Client: The target is a putative quinol monooxygenase from Microbacteriaceae: MTYLLINKLTTQPGKRDEVTQILLTSGAAFDDQEACLMSLVSHDTNEDDVVWVQDVWTDRAAHERAMADPRMQEYVRAAIPLLAGMPEQHEIVVAGGKIPFDLG

The starting minibinder is: RTVLVIAELEDENGEEVLALLIIDVDGDVDVTPVDADGDELEVADVRVRLDDDGFVSKVRLELEDGTVVTAERGSRFSQVSALQ

Computed backbone of the complex, before any changes:
């Protein structure tokens, strides 16, 4: 099943760009993983301290393996002091749409 | 395998602490707790309980200043496994 993770991160005041750069750097670590179909880091249009992250994976196990990578651990460790609270996470299955990947 | 958990813990007054826990296959736990301003807190002791399926069910941190922060699944325990 095509697995989509939607994360809403609220950052400490003034820290959105720094969190964004951490997320873009960690997302680039997936470039040689065919199991990561898409990774987007987006800024909320109304809330200056909110970042949205949308990652699409071919399966949950591939995502779990990526999150266990020591480099990912260091990126998350660097981000934690920049957050203003608990991330909101939604795990969903892609049913279709106008998308740049195939639903296997 | 290594488990990464982001959890919200509380002290006895209900003040919230955000913590990153990294738990390896041997059960060793590395923790990074921060206060509401994002300042890292110094930890004196960490205790983590896993359920029968290997998921975190309880966390207790003792900070160097003697403050205890806890979370338990099913009541006031919130966790996610990633930022992405």
């Amino acid at each position: 099943m095509t697995y989509l993770l939607i994360n809403k991160l609220t950052t400490q005041p003034g820290k959105r760009d720094e969190v964004t750069q951490i997320l873009l750097t960690s997302g680039a670590a997936f470039d040689d993983q065919e199991a990561c179909l898409m990774s987007l880091v987006s800024h909320d249009t109304n809330e200056d301290d909110v970042v949205w992250v949308q990652d699409v994976w071919t399966d949950r196990a591939a995502h779990e393996r990526a999150m266990a990578d020591p480099r990912m651990q260091e990126y998350v460790r660097a981000a934690i002091p920049l957050l203003a609270g608990m991330p909101e996470q939604h795990e969903i299955v892609v049913a279709g749409g106008k998308i740049p990947f195939d639903l296997g | 395998r290594t488990v990464l958990v982001i959890a919200e813990l509380e002290d006895e007054n209900g003040e919230e602490v955000l913590a990153l826990l990294i738990i390896d296959v041997d059960g060793d736990v590395d923790v990074t707790p921060v206060d509401a301003d994002g300042d890292e807190l110094e930890v004196a002791d960490v205790r983590v309980r896993l359920d029968d399926d290997g998921f975190v069910s309880k966390v207790r941190l003792e900070l160097e200043d003697g403050t205890v922060v806890t979370a338990e699944r099913g009541s006031r325990f919130s966790q996610v496994s990633a930022l992405q």

Where does it sit?

Consultant: Across the target's helix bearing Gln73, Val76, Arg77 and Ile80 and its loop at Met86 and Pro87, with the binder's tail reaching toward target Leu23 and Val53. Every structure and effect here is computed, not measured. Substituted residues are the binder's, and their partners are the target's. Each variant builds on the reference, the best design so far.

Client: Ile6 lies against Val76, Ile80, Met86 and Pro87, Gly38 grazes Gln12 and Pro81, and binder Leu83 meets Leu9, Val76 and Pro87. Do Ile6Leu, Gly38Ser and Leu83Arg strengthen or weaken the complex?

Consultant: They are predicted to weaken it greatly, leaving no reliable placement. Burying arginine among nonpolar side chains is a plausible cause.

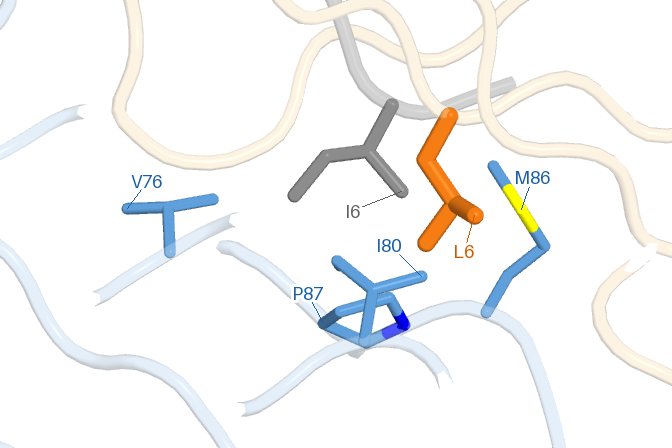
Ile6Leu beside Val76, Ile80, Met86 and Pro87, with the old side chain gray, the new orange and target residues blue. Here and below, any dashes link polar atoms that lie close in one sampled model; the text goes by what most predictions agree on, which may be fewer bonds.

Client: Arg1 forms a salt bridge with Glu64, Asp37 brushes Gln12, and Ala82 touches Met67. Arg1Ala, Asp37Leu and Ala82Ser would impair recognition. True?

Consultant: True in the prediction, and the pose becomes uncertain. Losing the charge pair may contribute.

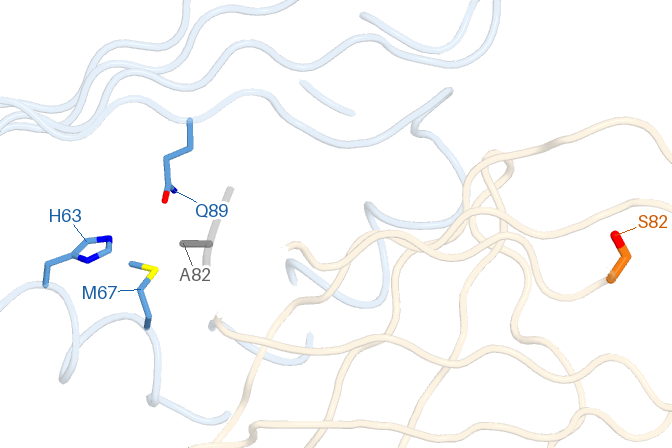
Ala82Ser, overlaid on the reference pose, near His63, Met67 and Gln89.

Client: Take Ile6Leu, Gly38Ser and Leu83Arg again, adding Val43Asp at a loop position without steady contact. Does that hurt or help?

Consultant: It hurts modelled binding badly. The binder again has no dependable position, so the added aspartate rescues nothing.

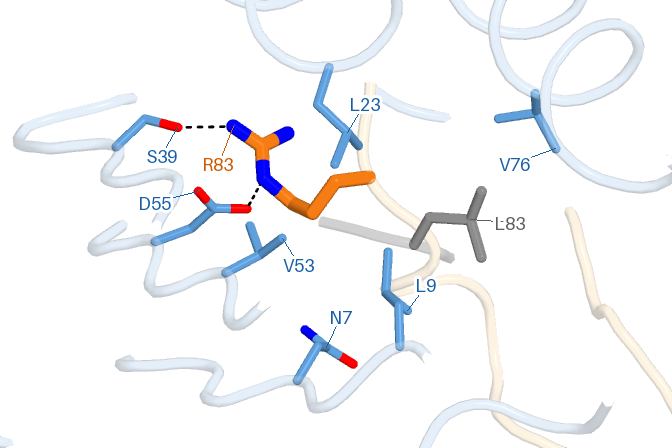
Leu83Arg near Leu9, Leu23, Asp55 and Val76.

Client: Leu18 covers Ile80, Gly85, Met86 and target Leu83, while Ile22 touches Gln73. Do Leu18Ser, Ile22Met and Leu83Gln strengthen the hold?

Consultant: No, predicted binding gets much weaker, with no settled pose. Two leucines turn polar, probably sacrificing hydrophobic burial.

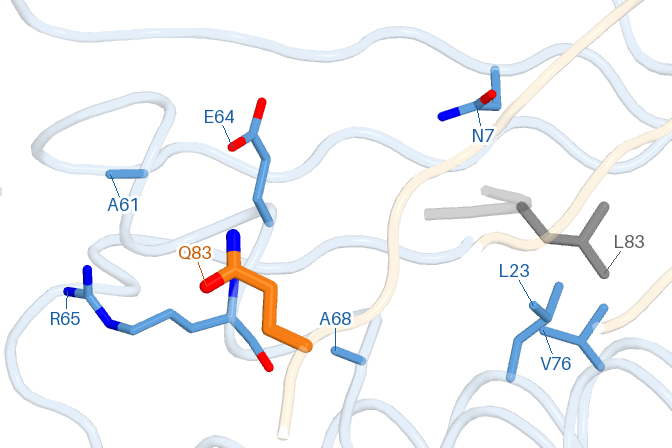
Leu83Gln, overlaid on the reference pose, near Leu23, Glu64 and Val76.

Client: Ala36 makes a backbone hydrogen bond to Gln12, which Asp37 and Gly38 skim. What is the impact of Ala36Leu, Asp37Leu and Gly38Leu?

Consultant: Computed binding strength decreases, and the placement is unclear. Three leucines may crowd this loop or restrict its turn.

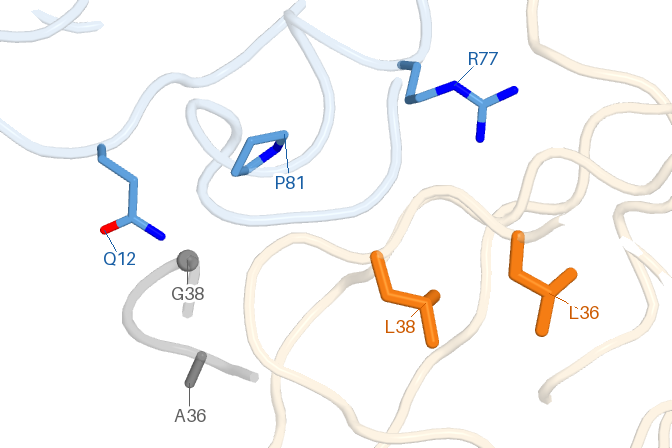
Ala36Leu and Gly38Leu, overlaid on the reference pose, near Gln12, Arg77 and Pro81.

Client: Gln79 grazes Met86. Gln84 rests against Leu23 and Val53, hydrogen bonds to Ser26, and has a backbone bond to His63. Do Ile6Leu, Gln79Leu and Gln84Val strengthen or weaken the complex?

Consultant: They weaken it in the model. Leu6 loses Val76, and Val84 trades the glutamine's contacts for Met67 and Met72. New backbone bonds, from Leu79 to Gln89 and binder Leu83 to Ser26, apparently cannot compensate. Position 84 may need a longer, polar side chain.

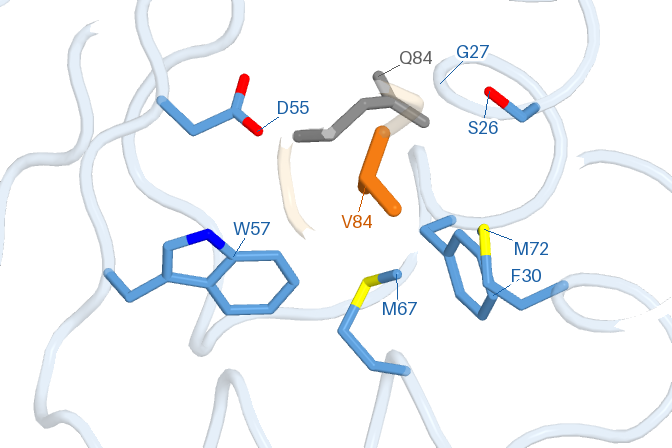
Gln84Val near Ser26, Phe30, Met67 and Met72.

Client: Leu20 sits on Val76, Arg77 and Ile80, and Ser78 on Met86. Leu20Gln, Ser78Arg and Leu83Lys would impair recognition. True?

Consultant: True, as predicted, and no trustworthy pose emerges. Polar and charged groups probably suit these largely greasy surfaces poorly.

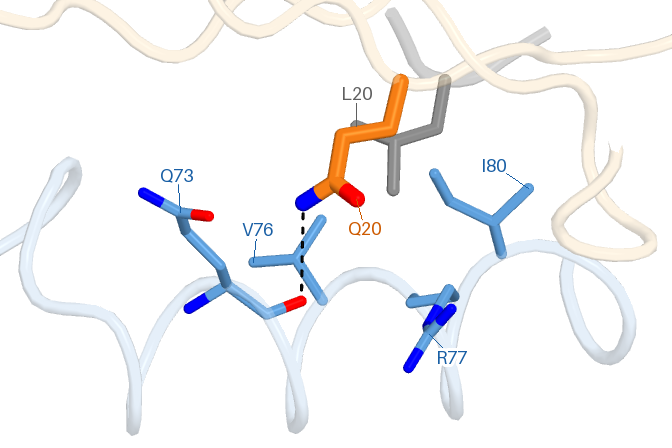
Leu20Gln beside Gln73, Val76, Arg77 and Ile80.

Client: Glu8 leans on Met86. Does Glu8Gln hurt or help, alongside Leu20Ala and the tail substitutions Leu83His and Gln84Lys?

Consultant: The set is expected to hurt, and the arrangement is unresolved. Alanine may leave a gap over the helix, while the tail loses a nonpolar contact.

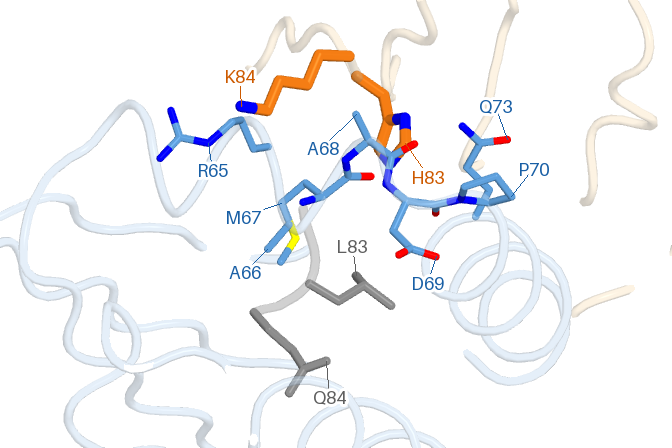
Gln84Lys and Leu83His, overlaid on the reference pose, near Arg65, Met67 and Gln73.

Client: Leu18 and Leu20 both contact Ile80. Do Leu18Tyr and Leu20Phe, with Gly38Asp near Pro81, strengthen the hold?

Consultant: No, modelled binding gets far weaker, without a clear pose. Rings may be too bulky where the binder's strand meets the helix.

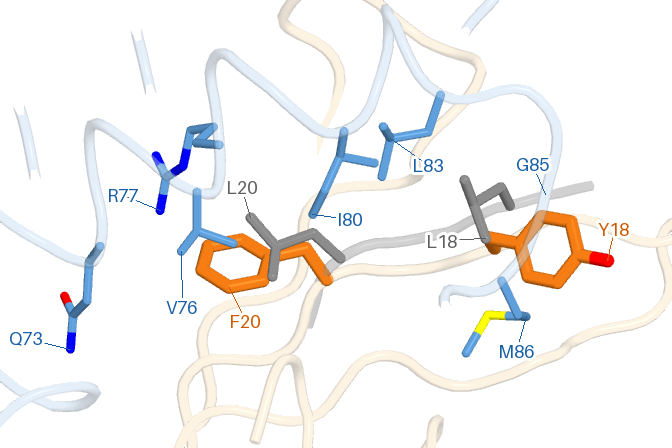
Leu20Phe and Leu18Tyr near Val76, Ile80 and Met86.

Client: Ser81 only just reaches Gln89. What is the impact of Ser81Gln, with Ile22His by Gln73 and Leu83Ala by Leu9?

Consultant: Predicted binding strength drops sharply, and no placement is convincing. Alanine adds no charge, so side-chain size may also matter at 83.

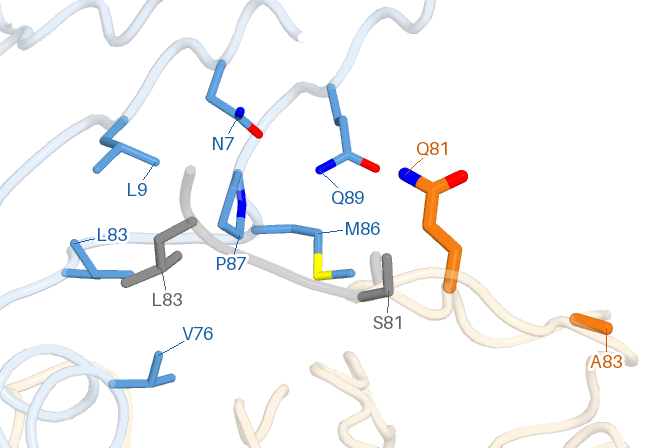
Leu83Ala and Ser81Gln, overlaid on the reference pose, near Leu9, Val76, Pro87 and Gln89.

Client: Asp30 forms a salt bridge with Arg77. Do Glu8Gln, Asp30Pro and Asp37Asn strengthen or weaken the complex?

Consultant: They weaken the computed complex. Gln8 keeps Met86, but Pro30 and Asn37 make no steady contact. The binder shifts, its Leu83 losing Val76 and its Gln84 losing Leu23 and Ser26. The salt bridge may help hold the pose, though proline could also distort the strand.

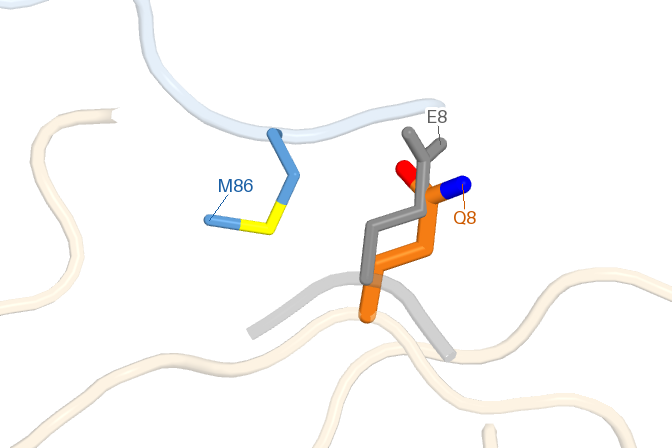
Glu8Gln beside Met86.

Client: Thr2 brushes Ala68 and Gln73, and Val34 nestles against Ile80 and Pro81. Thr2Ser, Val34Met and Leu83Glu would impair recognition. True?

Consultant: True, and severely so in the prediction, with the pose in doubt. Burying a carboxylate in the leucine's place is probably costly.

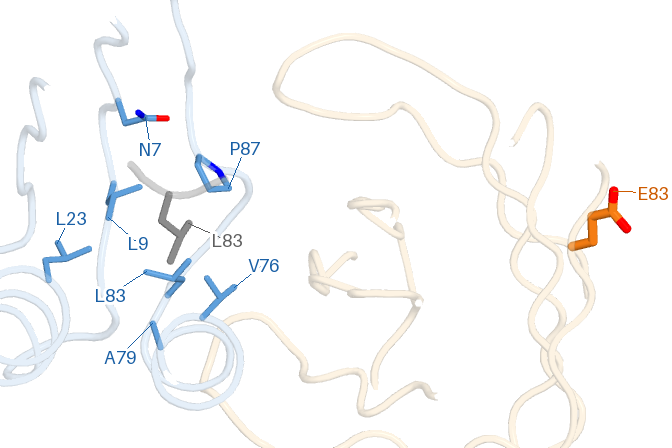
Leu83Glu, overlaid on the reference pose, near Leu9, Val76 and Pro87.

Client: Ala7 hardly touches Met86. Does Ala7Leu hurt or help, with Leu18Phe over Ile80 and Asp30Leu opposite Arg77?

Consultant: Together they hurt predicted binding greatly, and no reliable pose remains. Crowding and the loss of the acid could both contribute.

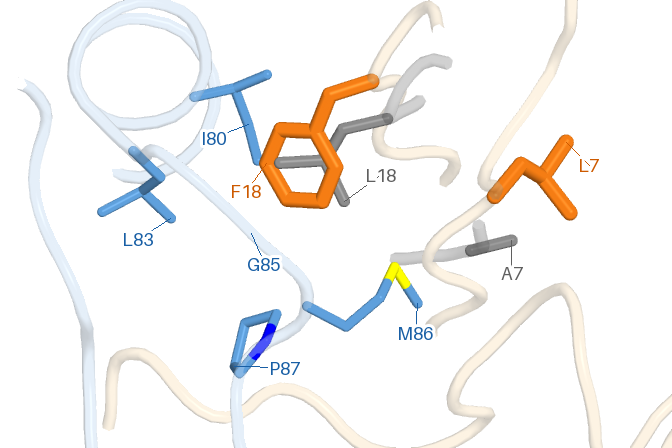
Leu18Phe and Ala7Leu near Ile80, Met86 and Pro87.

Client: Val25 and Phe77 lack steady contacts, Val80 touches Met86, Pro87 and Gln89, and Gln84 bonds to Ser26. Do Val25Pro, Phe77Ile, Val80Asn and Gln84His strengthen the hold?

Consultant: Yes, predicted binding strengthens, and this becomes the reference. His84 keeps the Ser26 and His63 bonds, adds hydrogen bonds to Asp55 and the Leu23 backbone, and fits against Phe30, Val53, Met67 and Met72. Pro25 stays clear, while Ile77 and Asn80 only graze the target. A polar ring plausibly suits this mixed pocket, though the substitution is not isolated.

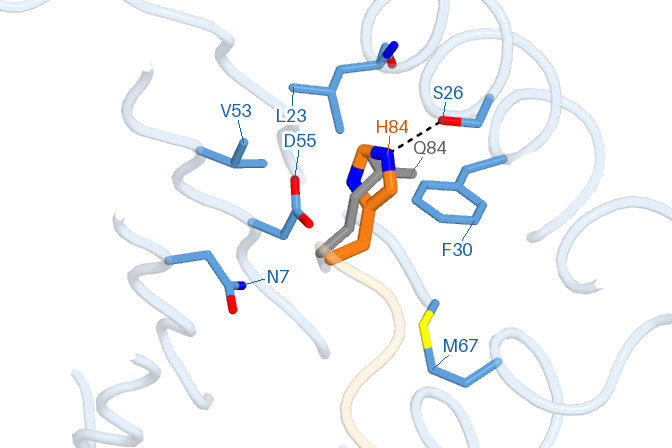
Gln84His among Leu23, Ser26, Phe30, Val53, Asp55 and Met67.

Client: Asp28 and Pro33 have no steady partner, and Ser78 now just skims Met86. What is the impact of Asp28Asn, Pro33Ala and Ser78Leu?

Consultant: Computed binding strength increases, and all three join the reference. Leu78 lies against Gln89, and binder Leu83 gains target Leu83. Extra packing may help, although Asn28 and Ala33 could act indirectly.

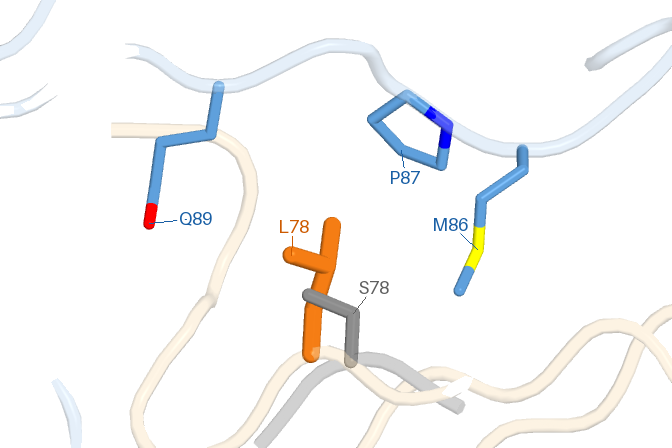
Ser78Leu near Met86, Pro87 and Gln89.

Client: Arg1 now rests on Ala68 and Leu78 on Gln89, while Glu15 and Pro25 have no steady contact. Do Arg1Ser, Glu15Asp, Pro25Val and Leu78Ser strengthen or weaken the complex?

Consultant: Neither, by prediction, so the reference stays. Ser1 loses contact, Ser78 merely brushes Met86, and binder Leu83 swaps target Leu83 for Val76. Arg1, Pro25 and Leu78 therefore look dispensable in this combination.

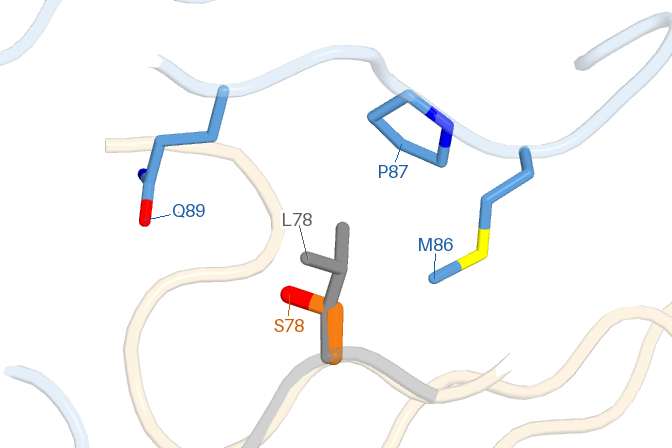
Leu78Ser near Met86, Pro87 and Gln89.

Client: Val34 meets Ile80 and Pro81, Ala36 and Asp37 adjoin Gln12, and His84 fills its pocket. Val34Ile, Ala36Phe, Asp37Glu and His84Ala would impair recognition. True?

Consultant: True in the model. The first three keep their contacts, but Ala84 retains only the backbone bond to His63, and binder Thr32 loses its hydrogen bond to Arg77. The emptied pocket is the likeliest explanation.

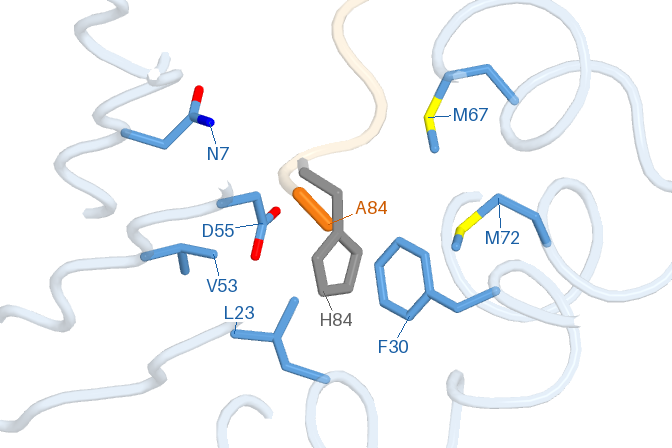
His84Ala near Leu23, Phe30, Val53 and Asp55.

Client: Do Ala7Val near Met86, Leu20Glu on Val76 and Ile80, Ile22Pro on Gln73, and Leu78Ala on Gln89 hurt or help?

Consultant: They are predicted to hurt badly, leaving the placement uncertain. Glutamate brings charge to a nonpolar patch, and proline may disrupt the strand.

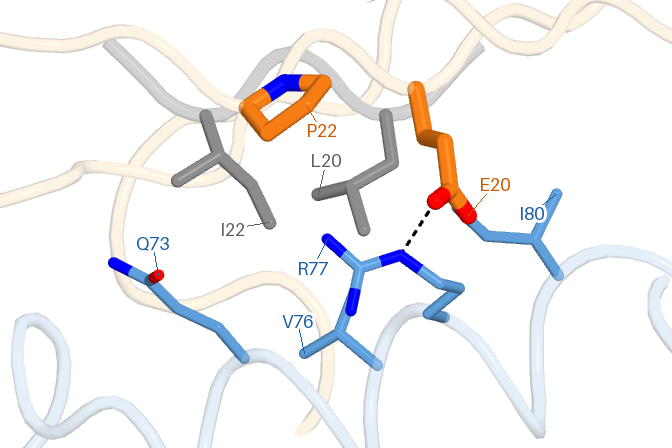
Leu20Glu and Ile22Pro beside Gln73, Val76, Arg77 and Ile80.

Client: Glu8 touches Met86, Leu78 touches Gln89, and Ala82 now contacts Met67 and Met72. Do Glu8Asp, Leu78Phe and Ala82Ser strengthen the hold?

Consultant: No, modelled binding gets weaker. Asp8 keeps Met86 and Phe78 adds it, while Ser82 loses Met72. A hydroxyl may sit poorly between methionines, but the contacts do not settle the cause.

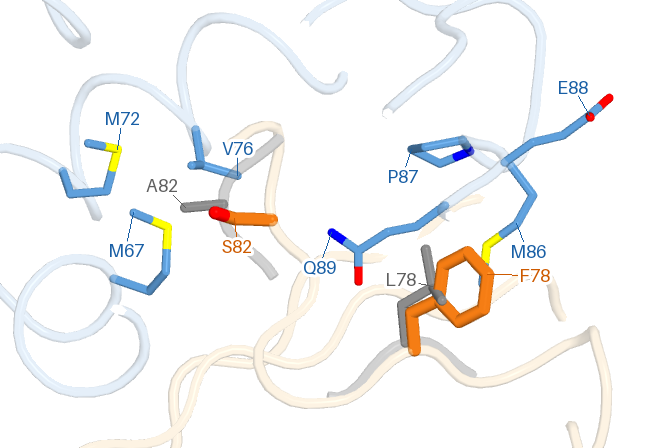
Leu78Phe and Ala82Ser near Met67, Met72, Met86 and Gln89.

Client: Which design is best overall?

Consultant: The one carrying Val25Pro, Asp28Asn, Pro33Ala, Phe77Ile, Ser78Leu, Val80Asn and Gln84His, predicted to bind far better than the start, with a confident interface: RTVLVIAELEDENGEEVLALLIIDPDGNVDVTAVDADGDELEVADVRVRLDDDGFVSKVRLELEDGTVVTAERGSRILQNSALH

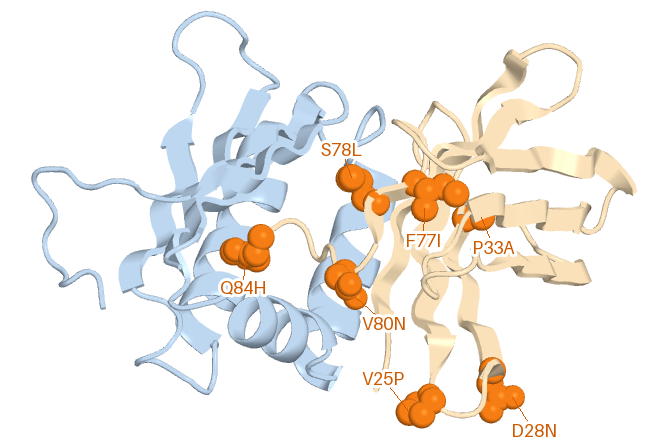
The final complex, with the target pale blue, the binder pale orange and side chains differing from the start as orange spheres.

Client: What does this target want from a binder?

Consultant: The predictions favor aliphatic side chains at binder positions 4, 6, 18, 20, 22 and 34, covering the target from Gln73 to Pro87, with Asp30 and Thr32 engaging Arg77. In the tail, they favor alanine at 82 by the methionines, leucine at 83 against Leu9 and Pro87, and histidine at 84 bonding to Ser26 and Asp55. Positions 1 and 78 seem more forgiving.

They disfavor polar or small replacements for the leucines at 18, 20 and 83, rings at 18 and 20, losing the acid at 30, and shrinking 84. Because substitutions always come in groups here, each preference is an inference.